Editing a nanobody against an actinomycete 10 kDa chaperonin

The target is a 10 kDa chaperonin from Actinomycetes, or possibly one domain of it. The binding site combines valine-rich strands with neighbouring loops that mix hydrophobic, polar and charged residues. The binder is a nanobody, numbered sequentially along its chain. All structures and outcomes here are computed predictions, and none has been tested in the laboratory.

Target sequence: MARSEITAQPTSARDGLELSFESANADGNSVANTGQQVTVVRSSASSDRLVTQVTGGVVRGLALNDPDVTVPAGSTVVLGPWPTIYNQDDGTVHLDYDDETSLEVAVIEVG

Starting nanobody: EVQLVESGGGLVQPGGSLRLSCAASGRTLSNGMVGWFRQAPGQEREFVALIIIIFNAIDYSDSAKGRFTISRDNAKNTVYLQMNSLKPEDTGVYFCAATDNLYGGYDYWGQGTQVTVSS

A model of the two together, with the target as the first chain:
Amino acid sequence: MARSEITAQPTSARDGLELSFESANADGNSVANTGQQVTVVRSSASSDRLVTQVTGGVVRGLALNDPDVTVPAGSTVVLGPWPTIYNQDDGTVHLDYDDETSLEVAVIEVG
Amino acid sequence: EVQLVESGGGLVQPGGSLRLSCAASGRTLSNGMVGWFRQAPGQEREFVALIIIIFNAIDYSDSAKGRFTISRDNAKNTVYLQMNSLKPEDTGVYFCAATDNLYGGYDYWGQGTQVTVSS
Repeated sequence: MARSEITAQPTSARDGLELSFESANADGNSVANTGQQVTVVRSSASSDRLVTQVTGGVVRGLALNDPDVTVPAGSTVVLGPWPTIYNQDDGTVHLDYDDETSLEVAVIEVG
Repeated sequence: EVQLVESGGGLVQPGGSLRLSCAASGRTLSNGMVGWFRQAPGQEREFVALIIIIFNAIDYSDSAKGRFTISRDNAKNTVYLQMNSLKPEDTGVYFCAATDNLYGGYDYWGQGTQVTVSS
């Protein structure tokens, strides 16, 4: 069981950034997060999918909820940026999927 | 409220080119996303290309990569799809779609423009 890390692509001002997608991993994905990344999720599925940003759990003694985002069938959504208080101990944010099939993920460095 | 109008479709031979336009009226979509979709008769609508305007980030379907180019002209509030090396399987009605809510689906759709590629 191993998450797959997605490396952020820097934005390009004038010519545009052609996004480079990876298949969503069955065991989830991780993204190194400095608070200046957004994640693009593209779906070719015929039904909605759920993407969960899995937090590090606790900030100042308070448990954090894991936010969910619906990716509508056949659509593309943009997640984040996430404040770094949501990072796992290793400085990444984790993404989990209810069904990873037909999902692809790309990450943009926006800062 | 945003209204989208596609234009530039037509009949072209295989290997030919067309440039589609998606003109938006109402508010400017400077923070939004614009996509192109196509639908052949009896088929589901399929993704072709999109641009996420605020990040200048672009995505293409596998069938569009290397042949199609999406671009925008903010002064005219218009997004273009340049289609080169057209094939018969590119035939269909091409729709543009837009949203200014990047974590939802597309809110606005045009009426479509017909593209026919045949010898």

At the start, the binder's CDR2 loop lies against target Val38, Val40 and the stretch from Ala13 to Phe21, while CDR3 meets target Val78. Each trial edits the best design so far, called the template, and is compared with it.

Trial 1 makes the edit Tyr103→Thr, and predicted affinity is far lower. This CDR3 tyrosine only grazes target Thr70, Val77 and Val78, yet the variant has no reliable binding pose. Such light contacts do not explain the loss, though a short, branched side chain may alter the loop's shape.

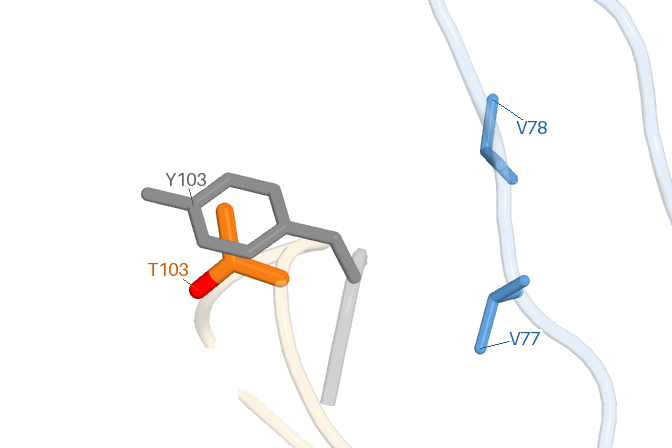
Tyr103→Thr overlaid on the template's pose near target Val77 and Val78, with the old side chain gray, the new one orange and the target's residues blue. Only one of the repeated predictions is pictured each time, with dashes for its possible hydrogen bonds; the text follows the consensus of the predictions, so the two can differ.

With Tyr103→His + Gly105→Asp, trial 2 underperforms badly in silico. Gly105 lies lightly against target Pro72 and Ser75, and after the edits the binder cannot be placed with confidence. Aspartate adds charge and restricts a flexible backbone, but its effect cannot be separated from that of the histidine.

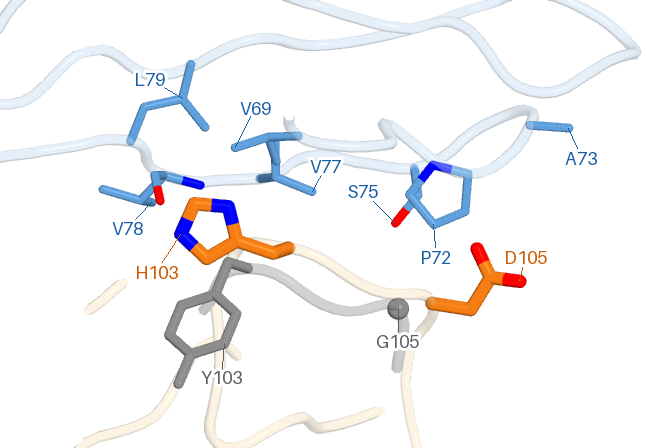
Tyr103→His + Gly105→Asp overlaid on the template's pose near target Pro72, Ser75, Val77 and Val78.

Trial 3 tries Ala57→Thr + Leu102→Phe, and the modelled interaction gets much weaker. In the template, Ala57 rests on target Leu19, while Leu102 meets target Val78 through both its side chain and backbone hydrogen bonding. No dependable pose remains. Both replacements are larger, so either may crowd a close fit.

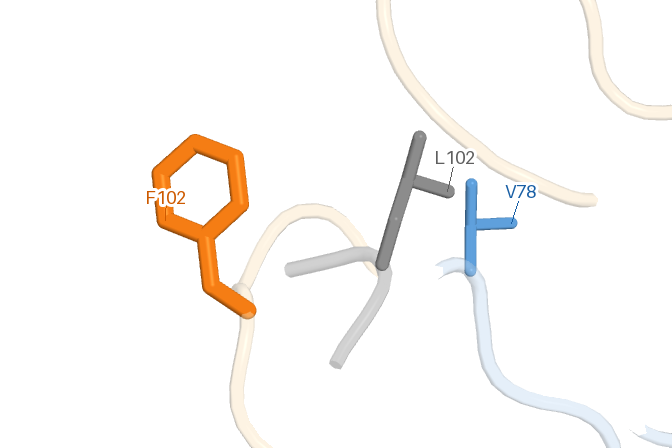
Leu102→Phe overlaid on the template's pose beside target Val78.

In trial 4, Asn56→Gln + Tyr103→Trp gives lower predicted affinity. Asn56 hydrogen-bonds to the backbone at target Ala13 and Leu17 and touches Gly16, whereas the longer glutamine holds no lasting contact. The pose shifts: Trp103 bonds to the backbone of target Asn87 and leans on Gln88 and Asp89, and binder Phe55 loses target Ile108. The new contacts apparently do not make up for the loosened CDR2.

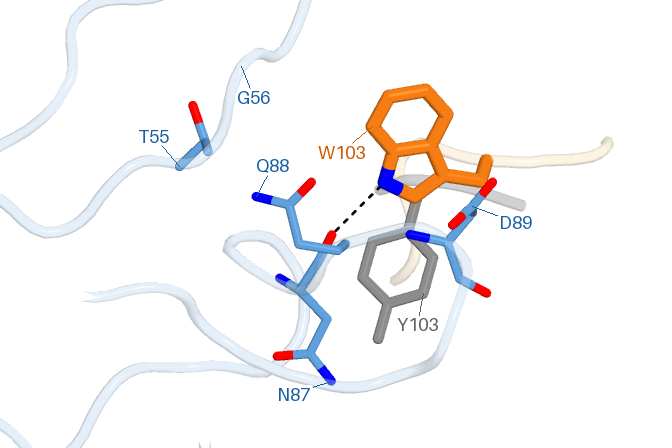
Tyr103→Trp near target Asn87, Gln88 and Asp89, with the old binder overlaid on the new pose.

Trial 5 changes only Leu102→Gly, and predicted affinity is much lower. The leucine's hold on target Val78 gives way to an uncertain pose. Glycine can still form backbone hydrogen bonds, so the likely costs are the missing hydrophobic side chain and a floppier loop.

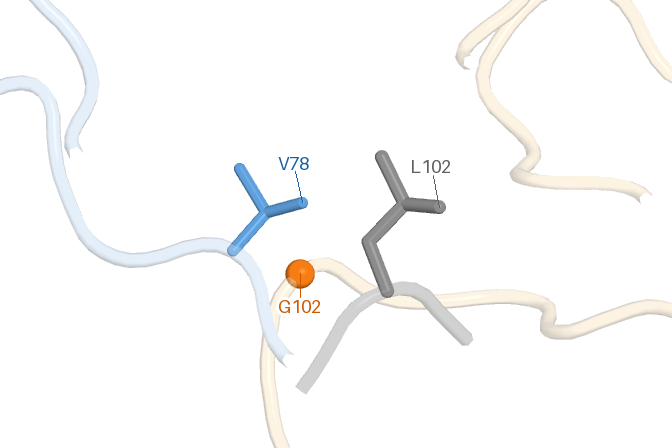
Leu102→Gly beside target Val78.

Ile58→Val + Asp59→Pro + Tyr103→Trp, in trial 6, makes the modelled interaction far weaker. The template pairs the backbone of Ile58 with target Leu17 and Leu19, and Asp59 touches target Phe21 and forms a salt bridge with Arg42. The variant finds no convincing pose. Proline removes the charge and constrains the chain beside that pairing, making it a plausible but unproven cause.

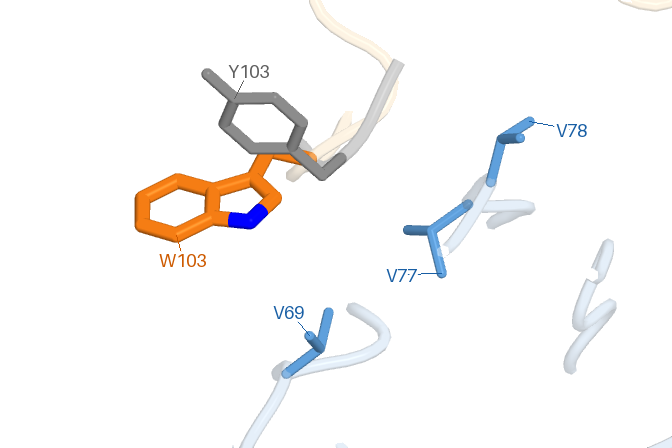
Tyr103→Trp overlaid on the template's pose near target Val69, Val77 and Val78.

Trial 7 combines Asp59→Pro + Tyr103→Trp + Gly104→Thr and underperforms by a wide margin in silico. Gly104 brushes target Pro72 and Ser75 to Val77 in the template, but the variant's placement is again unreliable. Restoring Ile58 is not enough in this combination, which still lacks the acid facing target Arg42.

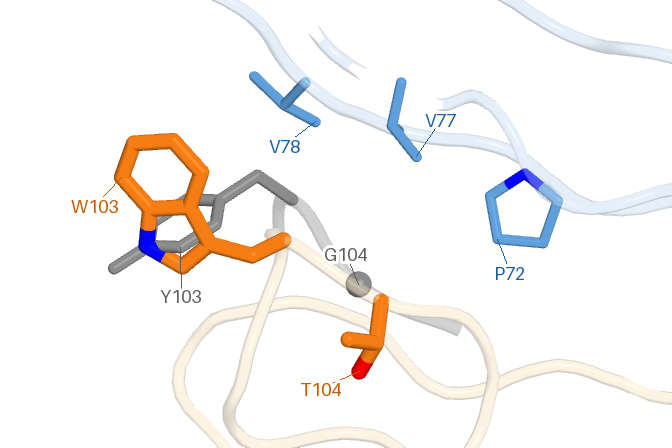
Tyr103→Trp + Gly104→Thr overlaid on the template's pose near target Pro72, Val77 and Val78.

Trial 8 makes the edit Phe55→Tyr, and predicted affinity is higher. The phenylalanine sits against target Val38, Ile108 and Val110, and tyrosine keeps the valines without the isoleucine. Those contacts alone do not explain the gain. Tyrosine preserves an aromatic face for the hydrophobic patch, and its hydroxyl may suit a partly exposed edge. This design becomes the template.

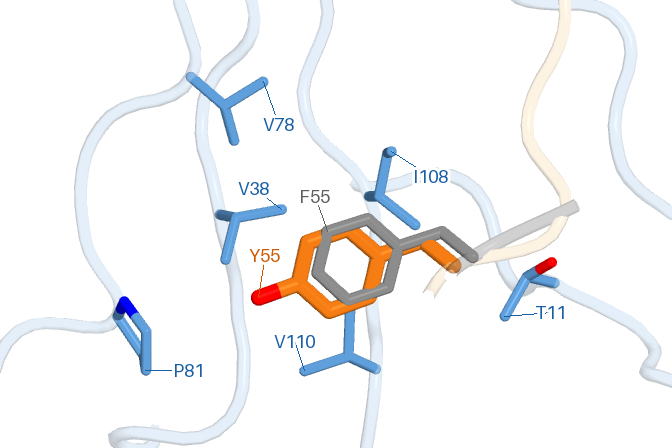
Phe55→Tyr among target Thr11, Val38, Ile108 and Val110.

For Ile58→Phe + Asp59→Leu + Tyr106→Ser, trial 9 returns a much weaker modelled interaction. The pose shifts, although Phe58 keeps the backbone pairing and Glu18 contact and adds target Gly16. Leu59 still touches target Phe21 but cannot form the salt bridge to Arg42, and Ser106 gives up the tyrosine's faint contact with target Ser75. The lost charge pair is a reasonable suspect.

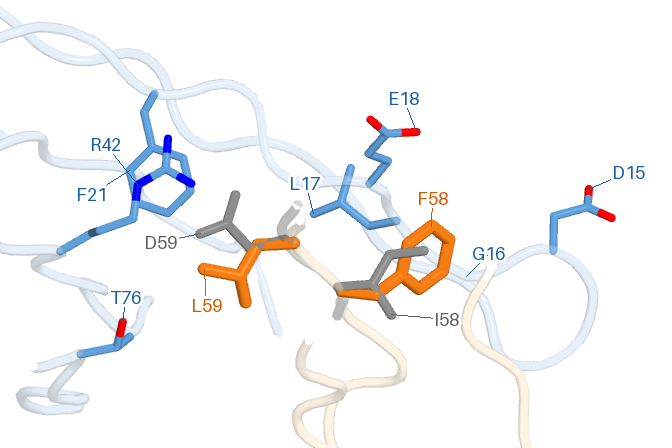
Ile58→Phe + Asp59→Leu near target Gly16, Leu17, Glu18, Phe21 and Arg42.

Trial 10, Ile58→Arg + Asn101→Asp + Tyr103→Arg, outperforms the template in silico. Arg58 preserves the backbone pairing and trades contact with target Glu18 for a hydrogen bond to the backbone of Asp15. A positive side chain may suit this acidic loop, though no salt bridge appears. Position 101 makes no persistent contact before or after.

In the Tyr55 template, Tyr103 lies on target Val78 and Leu79 and bonds to the backbone of Gly80, whereas Arg103 merely skims Val69, Thr70, Val77 and Val78. No single edit can take the credit, and all three are carried forward.

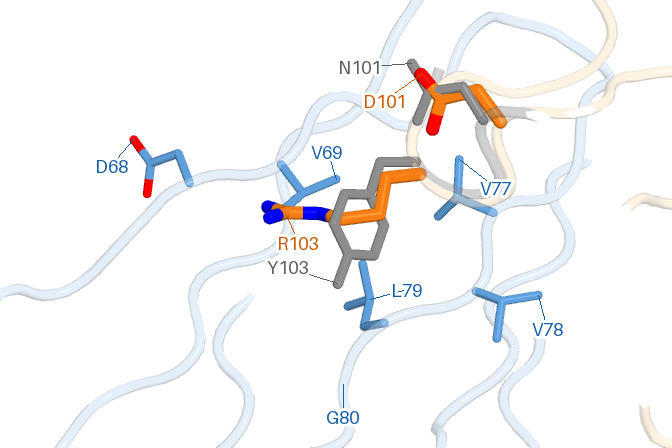
Tyr103→Arg + Asn101→Asp near target Asp68, Val69, Val78, Leu79 and Gly80.

In trial 11, Arg103→Met + Tyr106→Arg leaves predicted affinity far lower. Arg103 has only glancing contacts, as does Tyr106 at target Ser75, yet replacing them leaves no trustworthy pose. The edits move a positive charge along CDR3 and remove an aromatic ring, but the contacts do not reveal which matters.

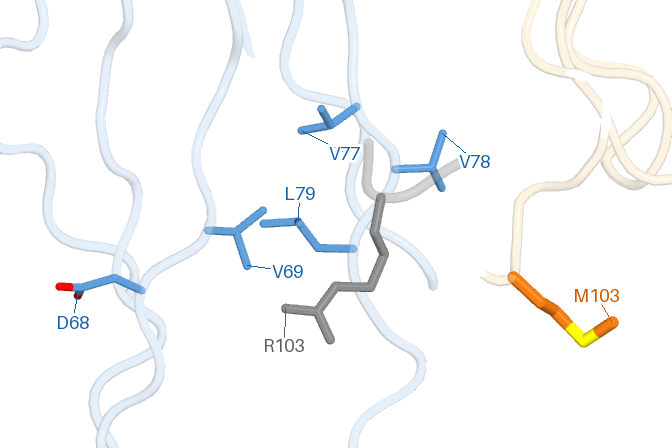
Arg103→Met overlaid on the template's pose near target Asp68, Val69, Val77 and Val78.

Trial 12 introduces Asp59→Ser + Arg103→Lys + Tyr106→Asp, and the modelled interaction weakens sharply. Ser59 stays against target Phe21 but loses the salt bridge to Arg42. Lys103 keeps its charge and just reaches target Val78 and Gly80, while Asp106 loses touch with target Ser75. As in trial 9, the salt bridge and Tyr106 disappear together, so either could be responsible.

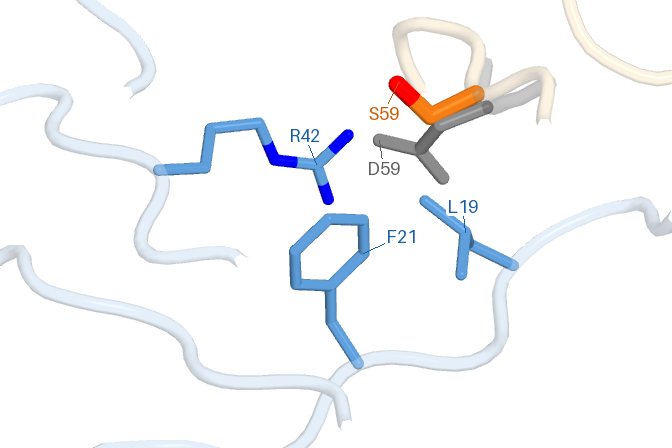
Asp59→Ser near target Leu19, Phe21 and Arg42.

With Asp100→Leu + Gly104→Leu, trial 13 gives higher predicted affinity. Neither residue at position 100 holds on to the target, and Leu104 grazes target Pro72 and Val77 just as the glycine does. The contacts therefore offer no explanation. The leucines might steady CDR3 in a useful shape, or removing an acid might help against a negatively charged target. Both edits join the template.

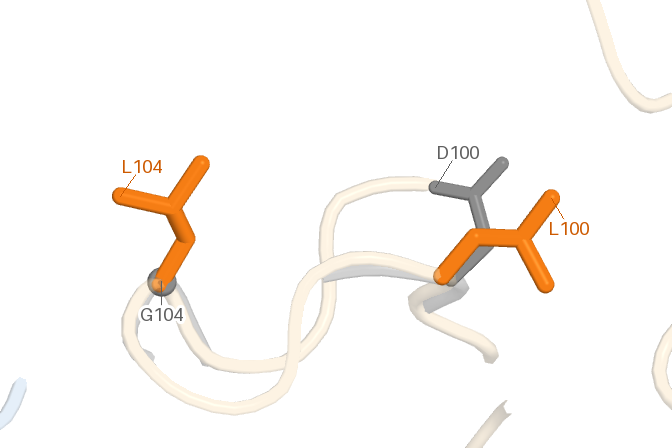
Gly104→Leu + Asp100→Leu, with no target residue close enough to be drawn.

Trial 14 reverses two earlier edits with Tyr55→Phe + Arg58→Ile, and it underperforms heavily in silico. In this template Tyr55 lies on target Val38, Ile108 and Val110 and makes a backbone hydrogen bond with Thr11. Phenylalanine keeps the hydrophobic contacts but loses that bond, and binder Asn56 loses its bond to the backbone of target Ser12. Position 58 pairs with target Leu17 and Leu19 either way. Tyr55, Arg58 or both thus seem to help seat CDR2 against the target's N-terminal loop.

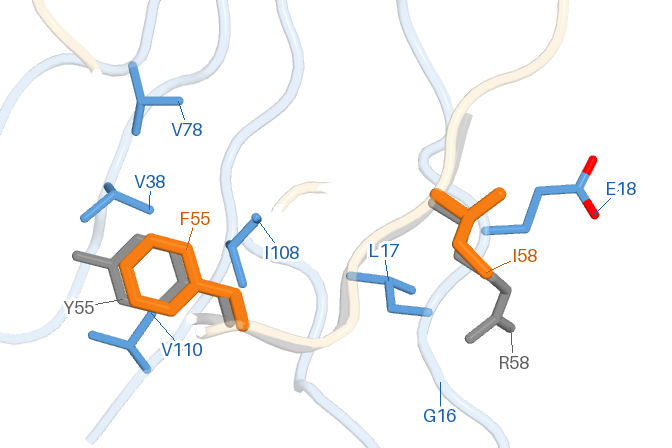
Tyr55→Phe + Arg58→Ile near target Leu17, Glu18, Val38, Ile108 and Val110.

Trial 15 makes the single edit Ile52→Thr, and the modelled interaction gets far weaker. Ile52 in CDR2 rests on target Val40, and with threonine the pose becomes uncertain. Threonine is similarly branched but smaller and polar, so it probably fills this hydrophobic spot poorly.

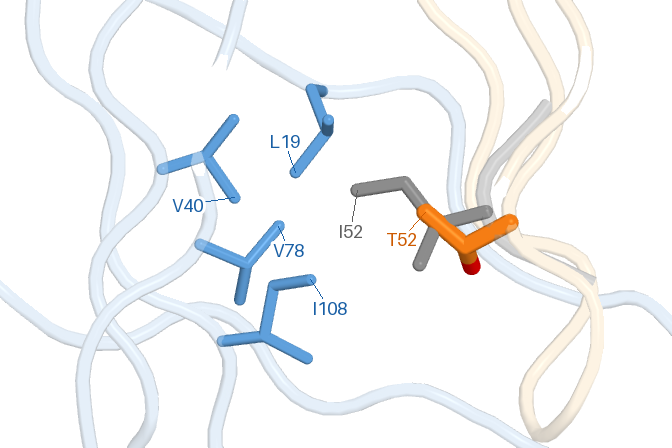
Ile52→Thr overlaid on the template's pose near target Leu19, Val40, Val78 and Ile108.

Predicted affinity for trial 16, Ile52→Leu + Leu102→Asn, is much lower. Leu52 touches target Val78 instead of Val40. Asn102 retains the backbone bonding and contact with Val78, but puts a polar amide against it. Binder Arg72 gains a hydrogen bond to the backbone of target Ala13, while binder Asn56 loses its bond to Ser12. The cause could be shape at position 52, polarity at position 102, or both.

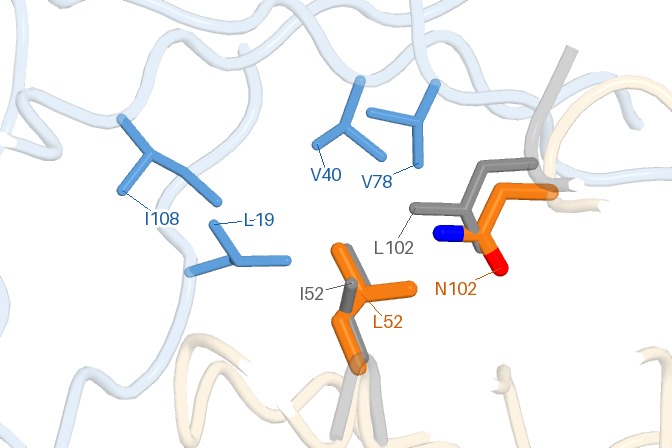
Leu102→Asn + Ile52→Leu near target Leu19, Val40, Val78 and Ile108.

Trial 17 pairs Ile52→Gln + Tyr55→Val and underperforms greatly in silico. The template's contacts with target Val40, Val38, Ile108, Val110 and Thr11 give way to an unresolved pose. Glutamine brings polarity to a hydrophobic spot and valine covers less surface than an aromatic ring, so both may contribute.

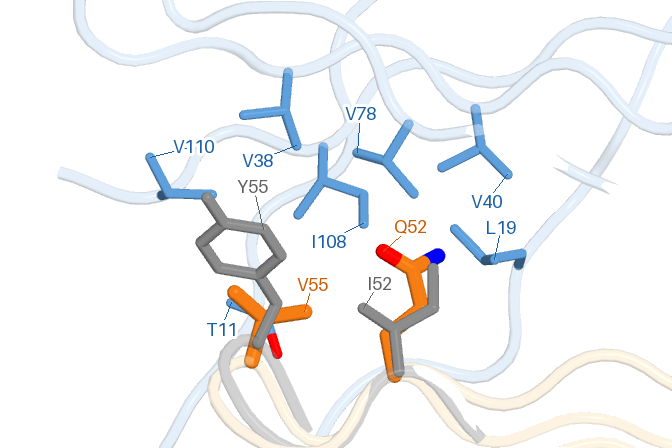
Tyr55→Val + Ile52→Gln overlaid on the template's pose near target Thr11, Val38, Val40, Ile108 and Val110.

The best design overall comes from trial 13 and carries Phe55→Tyr + Ile58→Arg + Asp100→Leu + Asn101→Asp + Tyr103→Arg + Gly104→Leu. Its predicted affinity is far higher than that of the starting nanobody, and its interface is modelled with confidence.

Final nanobody: EVQLVESGGGLVQPGGSLRLSCAASGRTLSNGMVGWFRQAPGQEREFVALIIIIYNARDYSDSAKGRFTISRDNAKNTVYLQMNSLKPEDTGVYFCAATLDLRLGYDYWGQGTQVTVSS

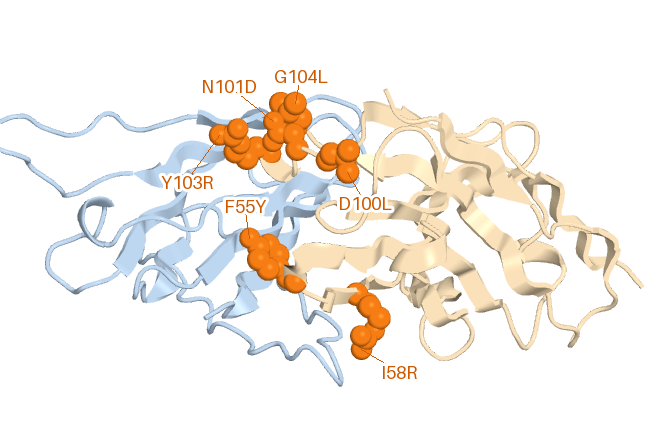
The whole final complex, with the target pale blue, the binder pale orange and the side chains that differ from the start as orange spheres.

The predictions favor a binder whose CDR2 carries most of the interface. That means isoleucine at position 52 against target Val40, tyrosine at 55 over target Val38, Ile108 and Val110, and asparagine at 56 bonding to the target loop from Thr11 to Leu17. Small Ala57 rests on target Leu19, position 58 pairs its backbone with target Leu17 and Leu19, with arginine in the best design, and Asp59 meets target Arg42. In CDR3, they favor leucine at 102 against target Val78 and keeping Tyr106 by target Ser75. Binder Met33 and Leu50 cover target Thr76 but are untested, and Leu100, Asp101, Arg103 and Leu104 are supported only in combination.

The clearest edits to avoid are threonine at 52 or 103 and glycine at 102, each of which greatly lowers predicted affinity on its own. Every variant that replaces Asp59 or Tyr106 also underperforms in silico, though always alongside other edits. Overall, the predictions favor well-fitted hydrophobic side chains on the target's valines, intact backbone pairing and an acid opposite its Arg42.